# A nanobody interface with ribosome-binding factor A

The target is ribosome-binding factor A from Mycoplasmatota, a bacterial protein that helps the small ribosomal subunit mature. The sequence used may cover just one domain.

Target sequence: MSKIKTLRLEATIHKLLSQAISTEINNSLIKTSVITAIKLSDDKSVAKIYIDCLIPNNIAKTLQAYKDATGVFRHVLSKHLTIRRIPQLVFYYDDSISKGAKIDQILAEIKQEKKENHE

Starting nanobody (VHH): QVKLEESGGGSVQAGGSLRLSCAASGHIFSILGAGWFRQVPGKEREGVARILSANGLTWYADSVRDRFTISQDNAKNTVYLQMNSLKLEDTAIYYCTLRIPGFGYDSSGGDVWGQGTQVTVSS

The two are predicted to dock like this:
């Protein structure tokens, strides 16, 4: 499958799962989270689902809630996708905002050190 | 490529109000959510307020709850932070961020950060 077809399938999966959260899921941990990215494996057997929580410190419980809801998510995919086999869903925390905040703190500390050295 | 521009910062006396704006420009296909973070030099950047675009649910840090309000105007691709009853400890550089879907990334979605706007609260 081409990279373009893979990206289109990832976008479709993202849309379908995000819509399922809106319409078919009543779990408050899932409702206060967002799917930020989908990464399919090369053979399309696994879909890595990256999520973040609106409420800090809920990520472990939220990941477990997604795992427990796998059947609902796979059912939604099977109804709307035309692929031969629905990929295994594996859920991960998207820590990019946390990493971004730490990187900017390091840069701010470097600027503060330079300012102090010039004074 | 999406760019963010914060505005509305400045100096205000304690008890006053400011409204921060964060305008997104560029090719914006989908926005998953937005947030405001703040940083005092030498300290960790801390979350202030976040909003999920799909359902409008919000989160606020305890230190700003009931004083700050995050909102978004999808027609203008703009996110706001209304800051009321400002305190000396609210003095910081305020950054906005947008969550954009990151298809094809190895481990994370796309995040866009603004350059920051200074808010200074004096007594």
């Amino acid at each position: 499958m081409s990279k373009i077809k893979t990206l289109r399938l990832e976008a479709t999966i993202h849309k379908l799962l995000s819509q399922a959260i809106s319409t078919e899921i009543n779990n408050s941990l899932i409702k206060t989270s967002v799917i930020t990215a989908i990464k399919l494996s090369d053979d399309k057997s696994v879909a890595k689902i990256y999520i973040d929580c609106l409420i800090p410190n809920n990520i472990a419980k939220t990941l477990q809630a997604y795992k427990d809801a796998t059947g609902v998510f796979r059912h939604v995919l099977s109804k709307h996708l035309t692929i031969r086999r629905i990929p295994q869903l594996v859920f991960y925390y998207d820590d990019s905002i946390s990493k971004g905040a730490k990187i900017d703190q390091i840069l701010a500390e470097i600027k503060q050190e330079k300012k102090e050295n010039h004074e | 490529q999406v760019k963010l521009e914060e505005s509305g910062g400045g100096s205000v006396q304690a008890g006053g109000s400011l409204r921060l704006s964060c305008a997104a420009s560029g090719h914006i296909f989908s926005i998953l959510g937005a947030g405001w973070f703040r940083q005092v030099p030498g300290k960790e950047r801390e979350g202030v307020a976040r909003i999920l675009s799909a359902n409008g649910l919000t989160w606020y840090a305890d230190s700003v709850r009931d004083r700050f309000t995050i909102s978004q105007d999808n027609a203008k691709n703009t996110v706001y932070l209304q800051m009321n009853s400002l305190k000396l400890e609210d003095t910081a550089i305020y950054y906005c961020t947008l969550r954009i879907p990151g298809f094809g990334y190895d481990s994370s979605g796309g995040d866009v950060w603004g350059q920051g706007t200074q808010v200074t609260v004096s007594s």

The site spans target strands around V34, T36 and D52, the loop at L54, and helical segments near H14 and I97. Residues are numbered sequentially along each chain, without an antibody numbering scheme. All structures and binding effects described here are computed predictions, and none has been measured.

Each variant is compared with the parent sequence, meaning the best design up to that point. Swaps are always in the nanobody.

## CDR1 and CDR3 at the target's strands

With L32K in CDR1, the modelled interface deteriorates severely. The leucine rests against target V34 and T36, whereas the lysine variant cannot be placed reliably on the target at all. A charged group is probably a poor substitute for a hydrocarbon on this patch.

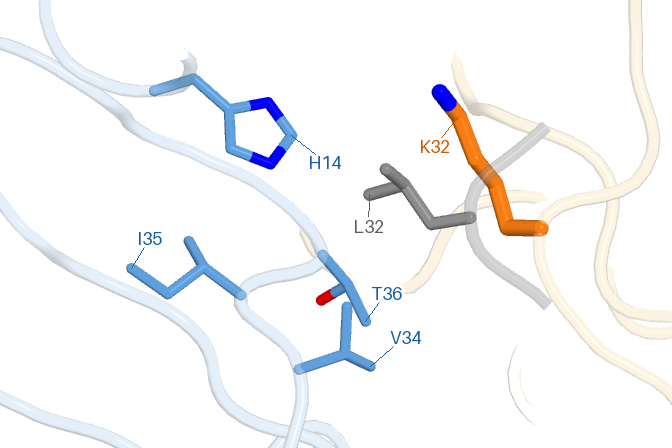
L32K beside target H14, V34, I35 and T36, with the old side chain in gray, the new one in orange and target residues in blue. Throughout, dashed lines are the polar contacts of just the one model drawn; a bond that most other predictions lack is treated as absent in the text.

G102V in CDR3 is predicted to bind better, and it becomes the parent sequence. The glycine makes a backbone-to-backbone hydrogen bond with target T36. Valine keeps it, extends the pairing to I38 and leans on A37. Its branched side chain favors an extended backbone, which may help the loop line up with the strand. Elsewhere, nanobody D111 no longer sits near the like charge of target D94, and framework W113 loses touch with target I97.

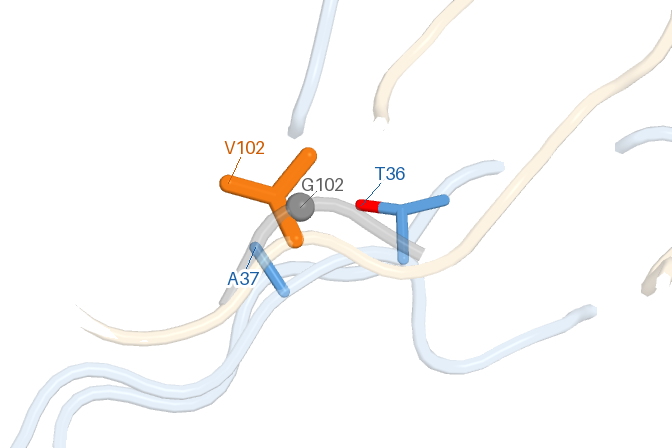
G102V with target T36 and A37.

## CDR2 and the neighboring loops

Combining R50G in CDR2 with D111N in CDR3 makes the modelled interface much worse. In the parent sequence, R50 hydrogen-bonds to the backbone of target L54 and D111 lies against target I97. Neither replacement holds a consistent contact, and a new hydrogen bond from nanobody R99 to target S96 does not compensate. Either swap could be responsible.

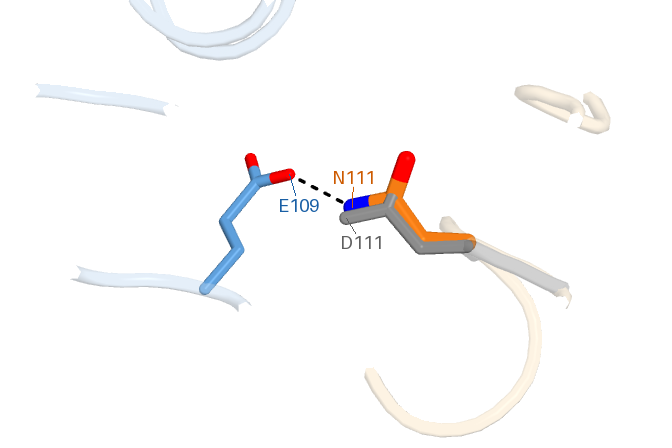
D111N and target E109, with the old binder superimposed on the new pose.

The variant carrying G33A in CDR1 and R50F is predicted to bind far worse. G33 only grazes target L54, and alanine makes no lasting contact. Phenylalanine cannot donate the arginine's hydrogen bond, and in a shifted pose it meets target I103 and I106 instead. Nanobody F29 and F37 find new partners, but L32 leaves target V34, and L52 leaves target T32 and L54. The new hydrophobic contacts apparently do not make up for the old arrangement.

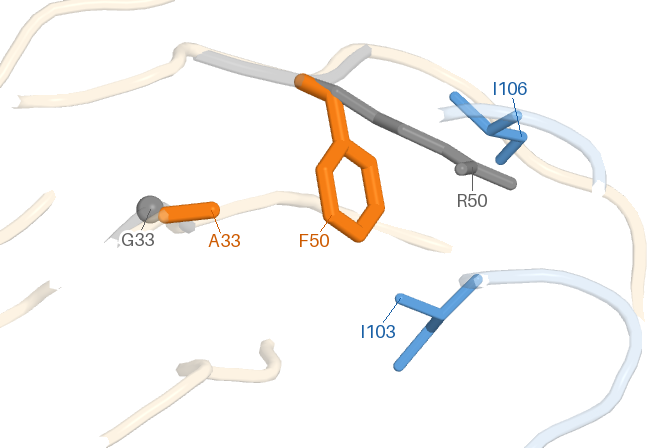
R50F and G33A with target I103 and I106, the old binder overlaid on the new pose.

L57V in CDR2 together with P101T in CDR3 causes a large deterioration in the modelled interface. Position 57 only skims the target near K31 and T32, before and after. P101 sits against target H14, a contact threonine does not keep. The pose shifts, nanobody V102 loses its backbone bonds to target T36 and I38, and F103 moves off target E10. Proline's rigidity may hold CDR3 in register, although neither swap is tested alone.

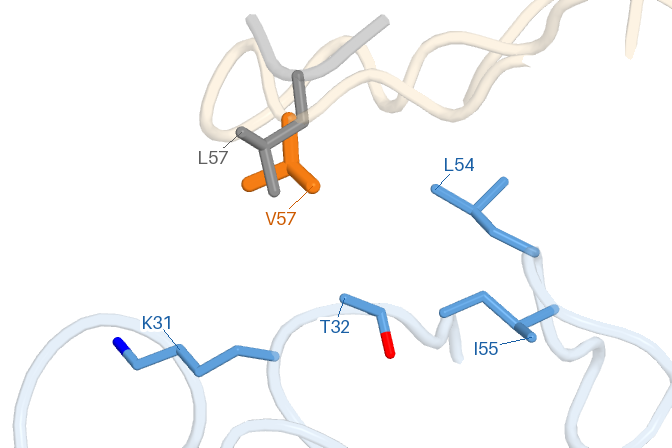
L57V near target K31, T32, L54 and I55.

## Contacts with the N-terminal helix and the strand beside it

F103L in CDR3 leaves predicted binding about where it was, so the parent sequence stays. Phenylalanine covers target E10, A11 and H14, and leucine still reaches A11 and H14. Nanobody V102 loses its bond to target I38, while framework E44 picks up target K102. The helix seems content with a sizeable nonpolar side chain, aromatic or not.

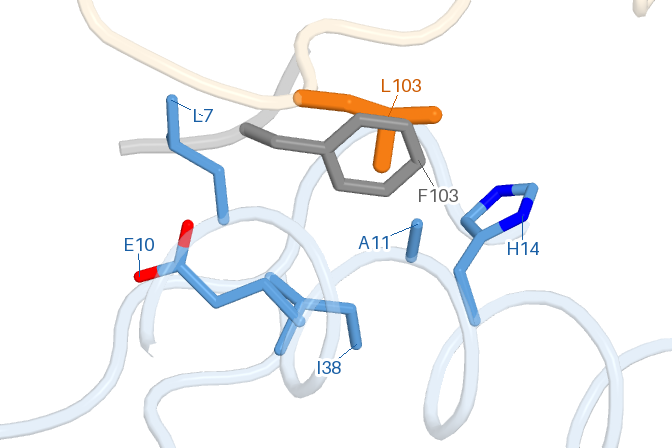
F103L with target L7, E10, A11, H14 and I38.

Predicted binding falls sharply with L32S. The leucine's contact with target V34 and T36 gives way to a complex with no dependable pose. Since a small neutral residue fares as badly as lysine, charge alone is not the explanation. The likelier need is leucine's nonpolar bulk, either for the contact or for the shape of CDR1.

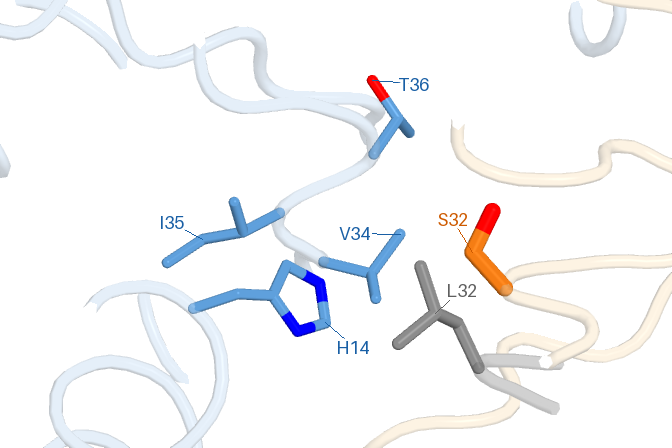
L32S beside target H14, V34, I35 and T36.

## Where CDR1 and CDR2 meet the target

The modelled interface improves with F29Y in CDR1 plus L52I in CDR2, and both are carried forward. F29 has no persistent contact, and tyrosine just brushes target A11. At position 52, isoleucine keeps target T32, V34 and L54, gives up I55 and adds S33. Nanobody R99 also gains a hydrogen bond to target S96. Isoleucine's branching may suit this shallow, partly hydrophobic surface, but the gain cannot be assigned to one swap.

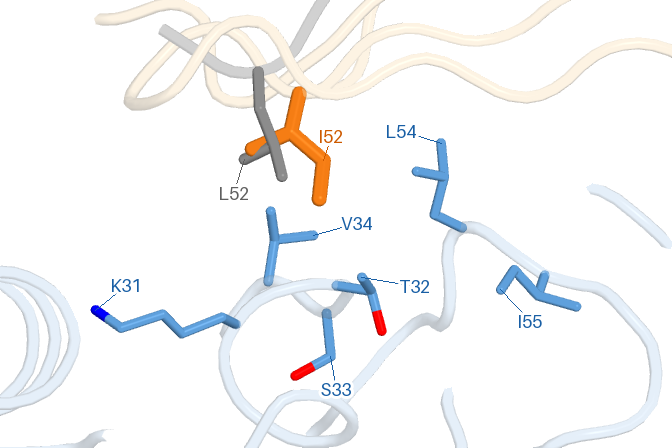
L52I with target K31, T32, S33, V34, L54 and I55.

Y29W makes no appreciable difference to predicted binding and is not kept. The tyrosine's faint contact with target A11 disappears with tryptophan, suggesting that this position contributes little directly.

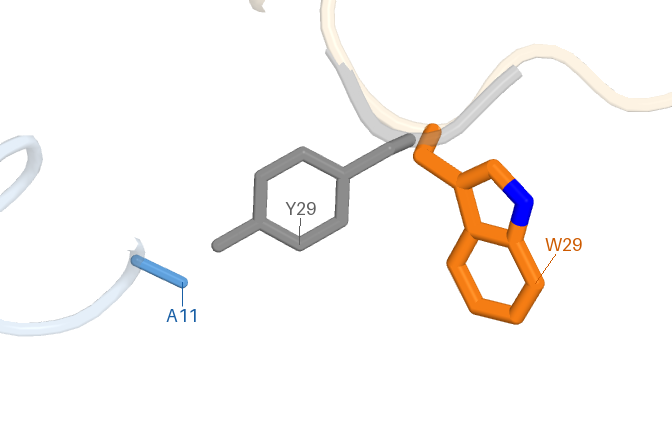
Y29W and target A11.

A variant with R50Y and L57F, both in CDR2, is predicted to bind much worse. In this parent sequence, R50 forms a salt bridge with target D52 and a hydrogen bond to the backbone of target C53, while L57 lightly touches target K31, T32 and L54. The variant adopts a different pose along the C-terminal region, with Y50 against target I103, I106 and L107, and F57 against target I110 and K114. Glycine, phenylalanine and tyrosine at position 50 all accompany large losses. That suggests arginine's polar contacts anchor the pose, though each of those variants has a second swap.

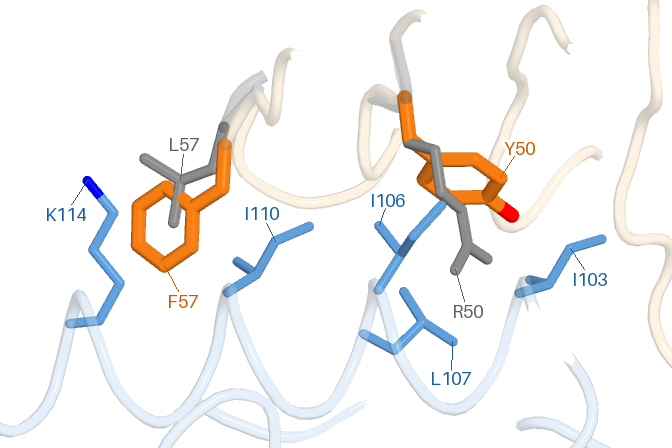
R50Y and L57F with target I103, I106, L107, I110 and K114, the old binder placed on the new pose.

When Y29W is paired with N55Y in CDR2, the modelled interface deteriorates drastically. The parent sequence has Y29 grazing target A11 and N55 hydrogen-bonded to the backbone of target K31, but the variant has no trustworthy placement. Because Y29W alone is neutral, N55Y is the likely cause. A bulky ring probably cannot reproduce the short amide's bond in the space available.

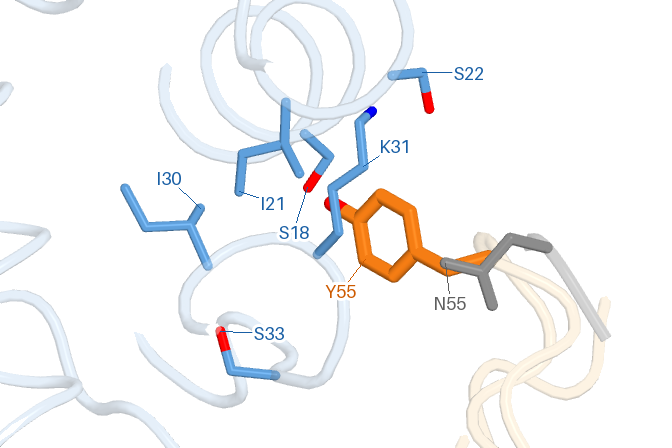
N55Y with target S18, I21, S22, I30, K31 and S33, the variant superimposed on the earlier design's pose.

## CDR3 along the strand and at the I97 helix

Predicted binding is essentially unchanged by S108R, and the parent sequence is retained. Serine makes only glancing contact with target A37, D94 and S96. Arginine finds no stable partner, even though D94 is acidic, and nanobody G104 loses its backbone bond to target I38. The contacts do not explain why that loss costs so little.

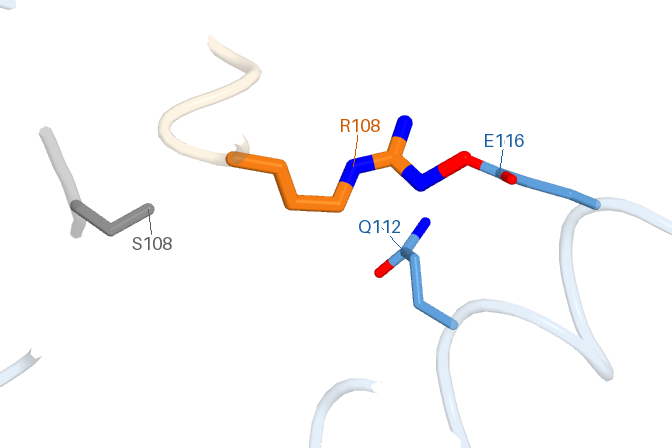
S108R with target Q112 and E116, the old binder overlaid on the new pose.

V102R with D111L is predicted to bind better, giving a new parent sequence. Arginine preserves valine's backbone bonds to target T36 and I38, so the pairing does not depend on a branched side chain. D111 hydrogen-bonds to target S96 and touches I97, while leucine lies against both without a hydrogen bond. Removing an acid from beside I97, not far from target D94, could plausibly help, but the swaps are not separated. Nanobody D106 also gains contact with target K48, and R99 loses its close packing with target D52.

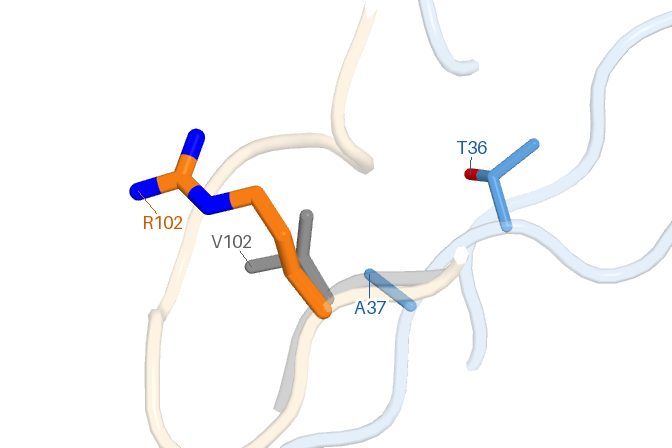
V102R with target T36 and A37.

## The surface around V34

L32R combined with L57I is predicted to bind far worse. Here L32 has only light contacts with target H14, V34, I35 and T36, and arginine settles against H14 alone. Position 57 goes from skimming target K31, T32 and L54 to resting on K31. Meanwhile nanobody I52 loses target V34, and R102 loses its backbone pairing with target T36 and I38. The result fits the other polar replacements of L32, though L57I may contribute.

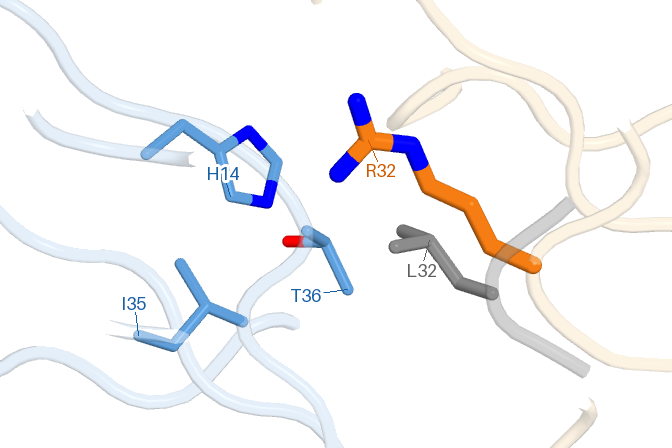
L32R with target H14, I35 and T36.

The modelled interface deteriorates with I52F, though less steeply. Both side chains contact target T32, S33, V34 and L54, and the variant even adds packing between nanobody L32 and target V34, and between nanobody R99 and target D52. The contacts therefore do not account for the loss. A flat ring may simply fit less well than leucine or isoleucine.

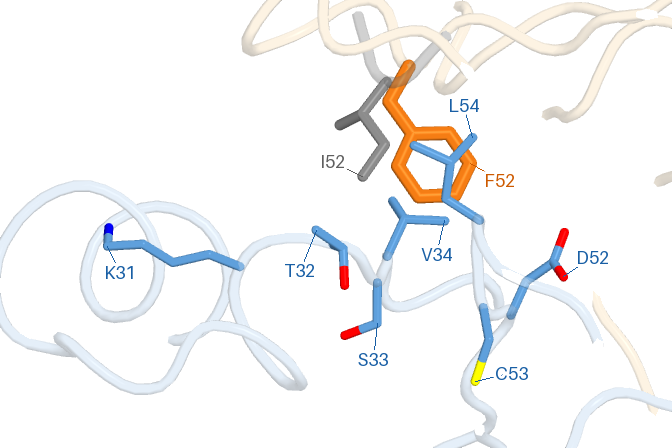
I52F with target K31, T32, S33, V34, D52, C53 and L54.

## CDR3 near Y50 and S96

Y105I with L111V leaves the modelled interface about level, and neither is adopted. Y105 brushes target K39 and Y50, and isoleucine brushes only K39. Valine covers target S96 and I97 as leucine does. Nanobody R99 gains packing with target D52 and I97, while D106, S107 and G109 lose contacts with target K48, Y50 and D94, respectively. These changes may offset each other.

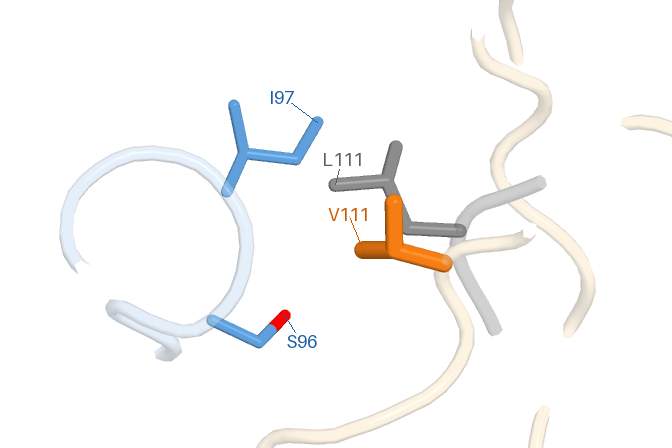
L111V with target S96 and I97.

## The resulting complex

The best design overall carries F29Y, L52I, G102R and D111L. It is predicted to bind far better than the starting nanobody, with a confidently modelled interface.

Final sequence: QVKLEESGGGSVQAGGSLRLSCAASGHIYSILGAGWFRQVPGKEREGVARIISANGLTWYADSVRDRFTISQDNAKNTVYLQMNSLKLEDTAIYYCTLRIPRFGYDSSGGLVWGQGTQVTVSS

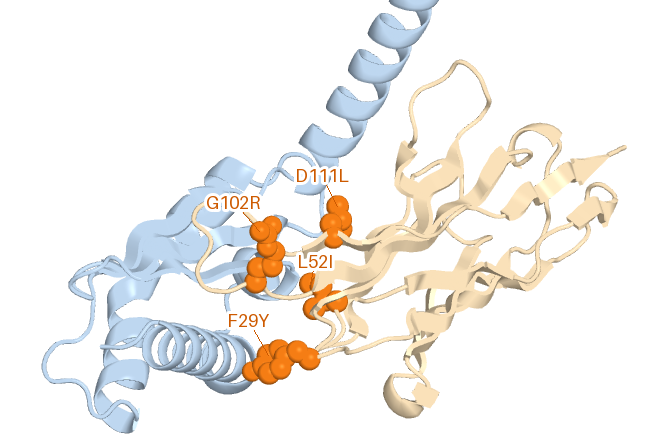
The whole final complex, with the target in pale blue, the nanobody in pale orange and side chains that differ from the start as orange spheres.

## What this target wants from a binder

The predictions favor a CDR3 that pairs its backbone with target T36 and I38. Valine or arginine at nanobody position 102 supports this, and P101 is worth keeping. Beside it, position 103 takes phenylalanine or leucine against target A11 and H14.

The favored hydrophobic contacts are aliphatic: leucine at nanobody position 32, isoleucine at 52 against target T32, S33, V34 and L54, and leucine or valine at 111 against target S96 and I97. Nanobody W59 also covers target L54, I55 and P56, and F37 meets target I97, though neither is varied.

The modelled polar anchors are nanobody R50 at target D52 and the C53 backbone, and N55 at the target K31 backbone. Nanobody R99 forms salt bridges with target D52 and D94, and D106 forms one with target K48, but these are likewise untested by swaps.

Nanobody positions 29, 105 and 108 appear tolerant of the replacements tried. The predictions argue against polar or charged residues at 32, aromatic rings at 52 or 55, and giving up R50, even when the variant finds new hydrophobic contacts elsewhere on the target.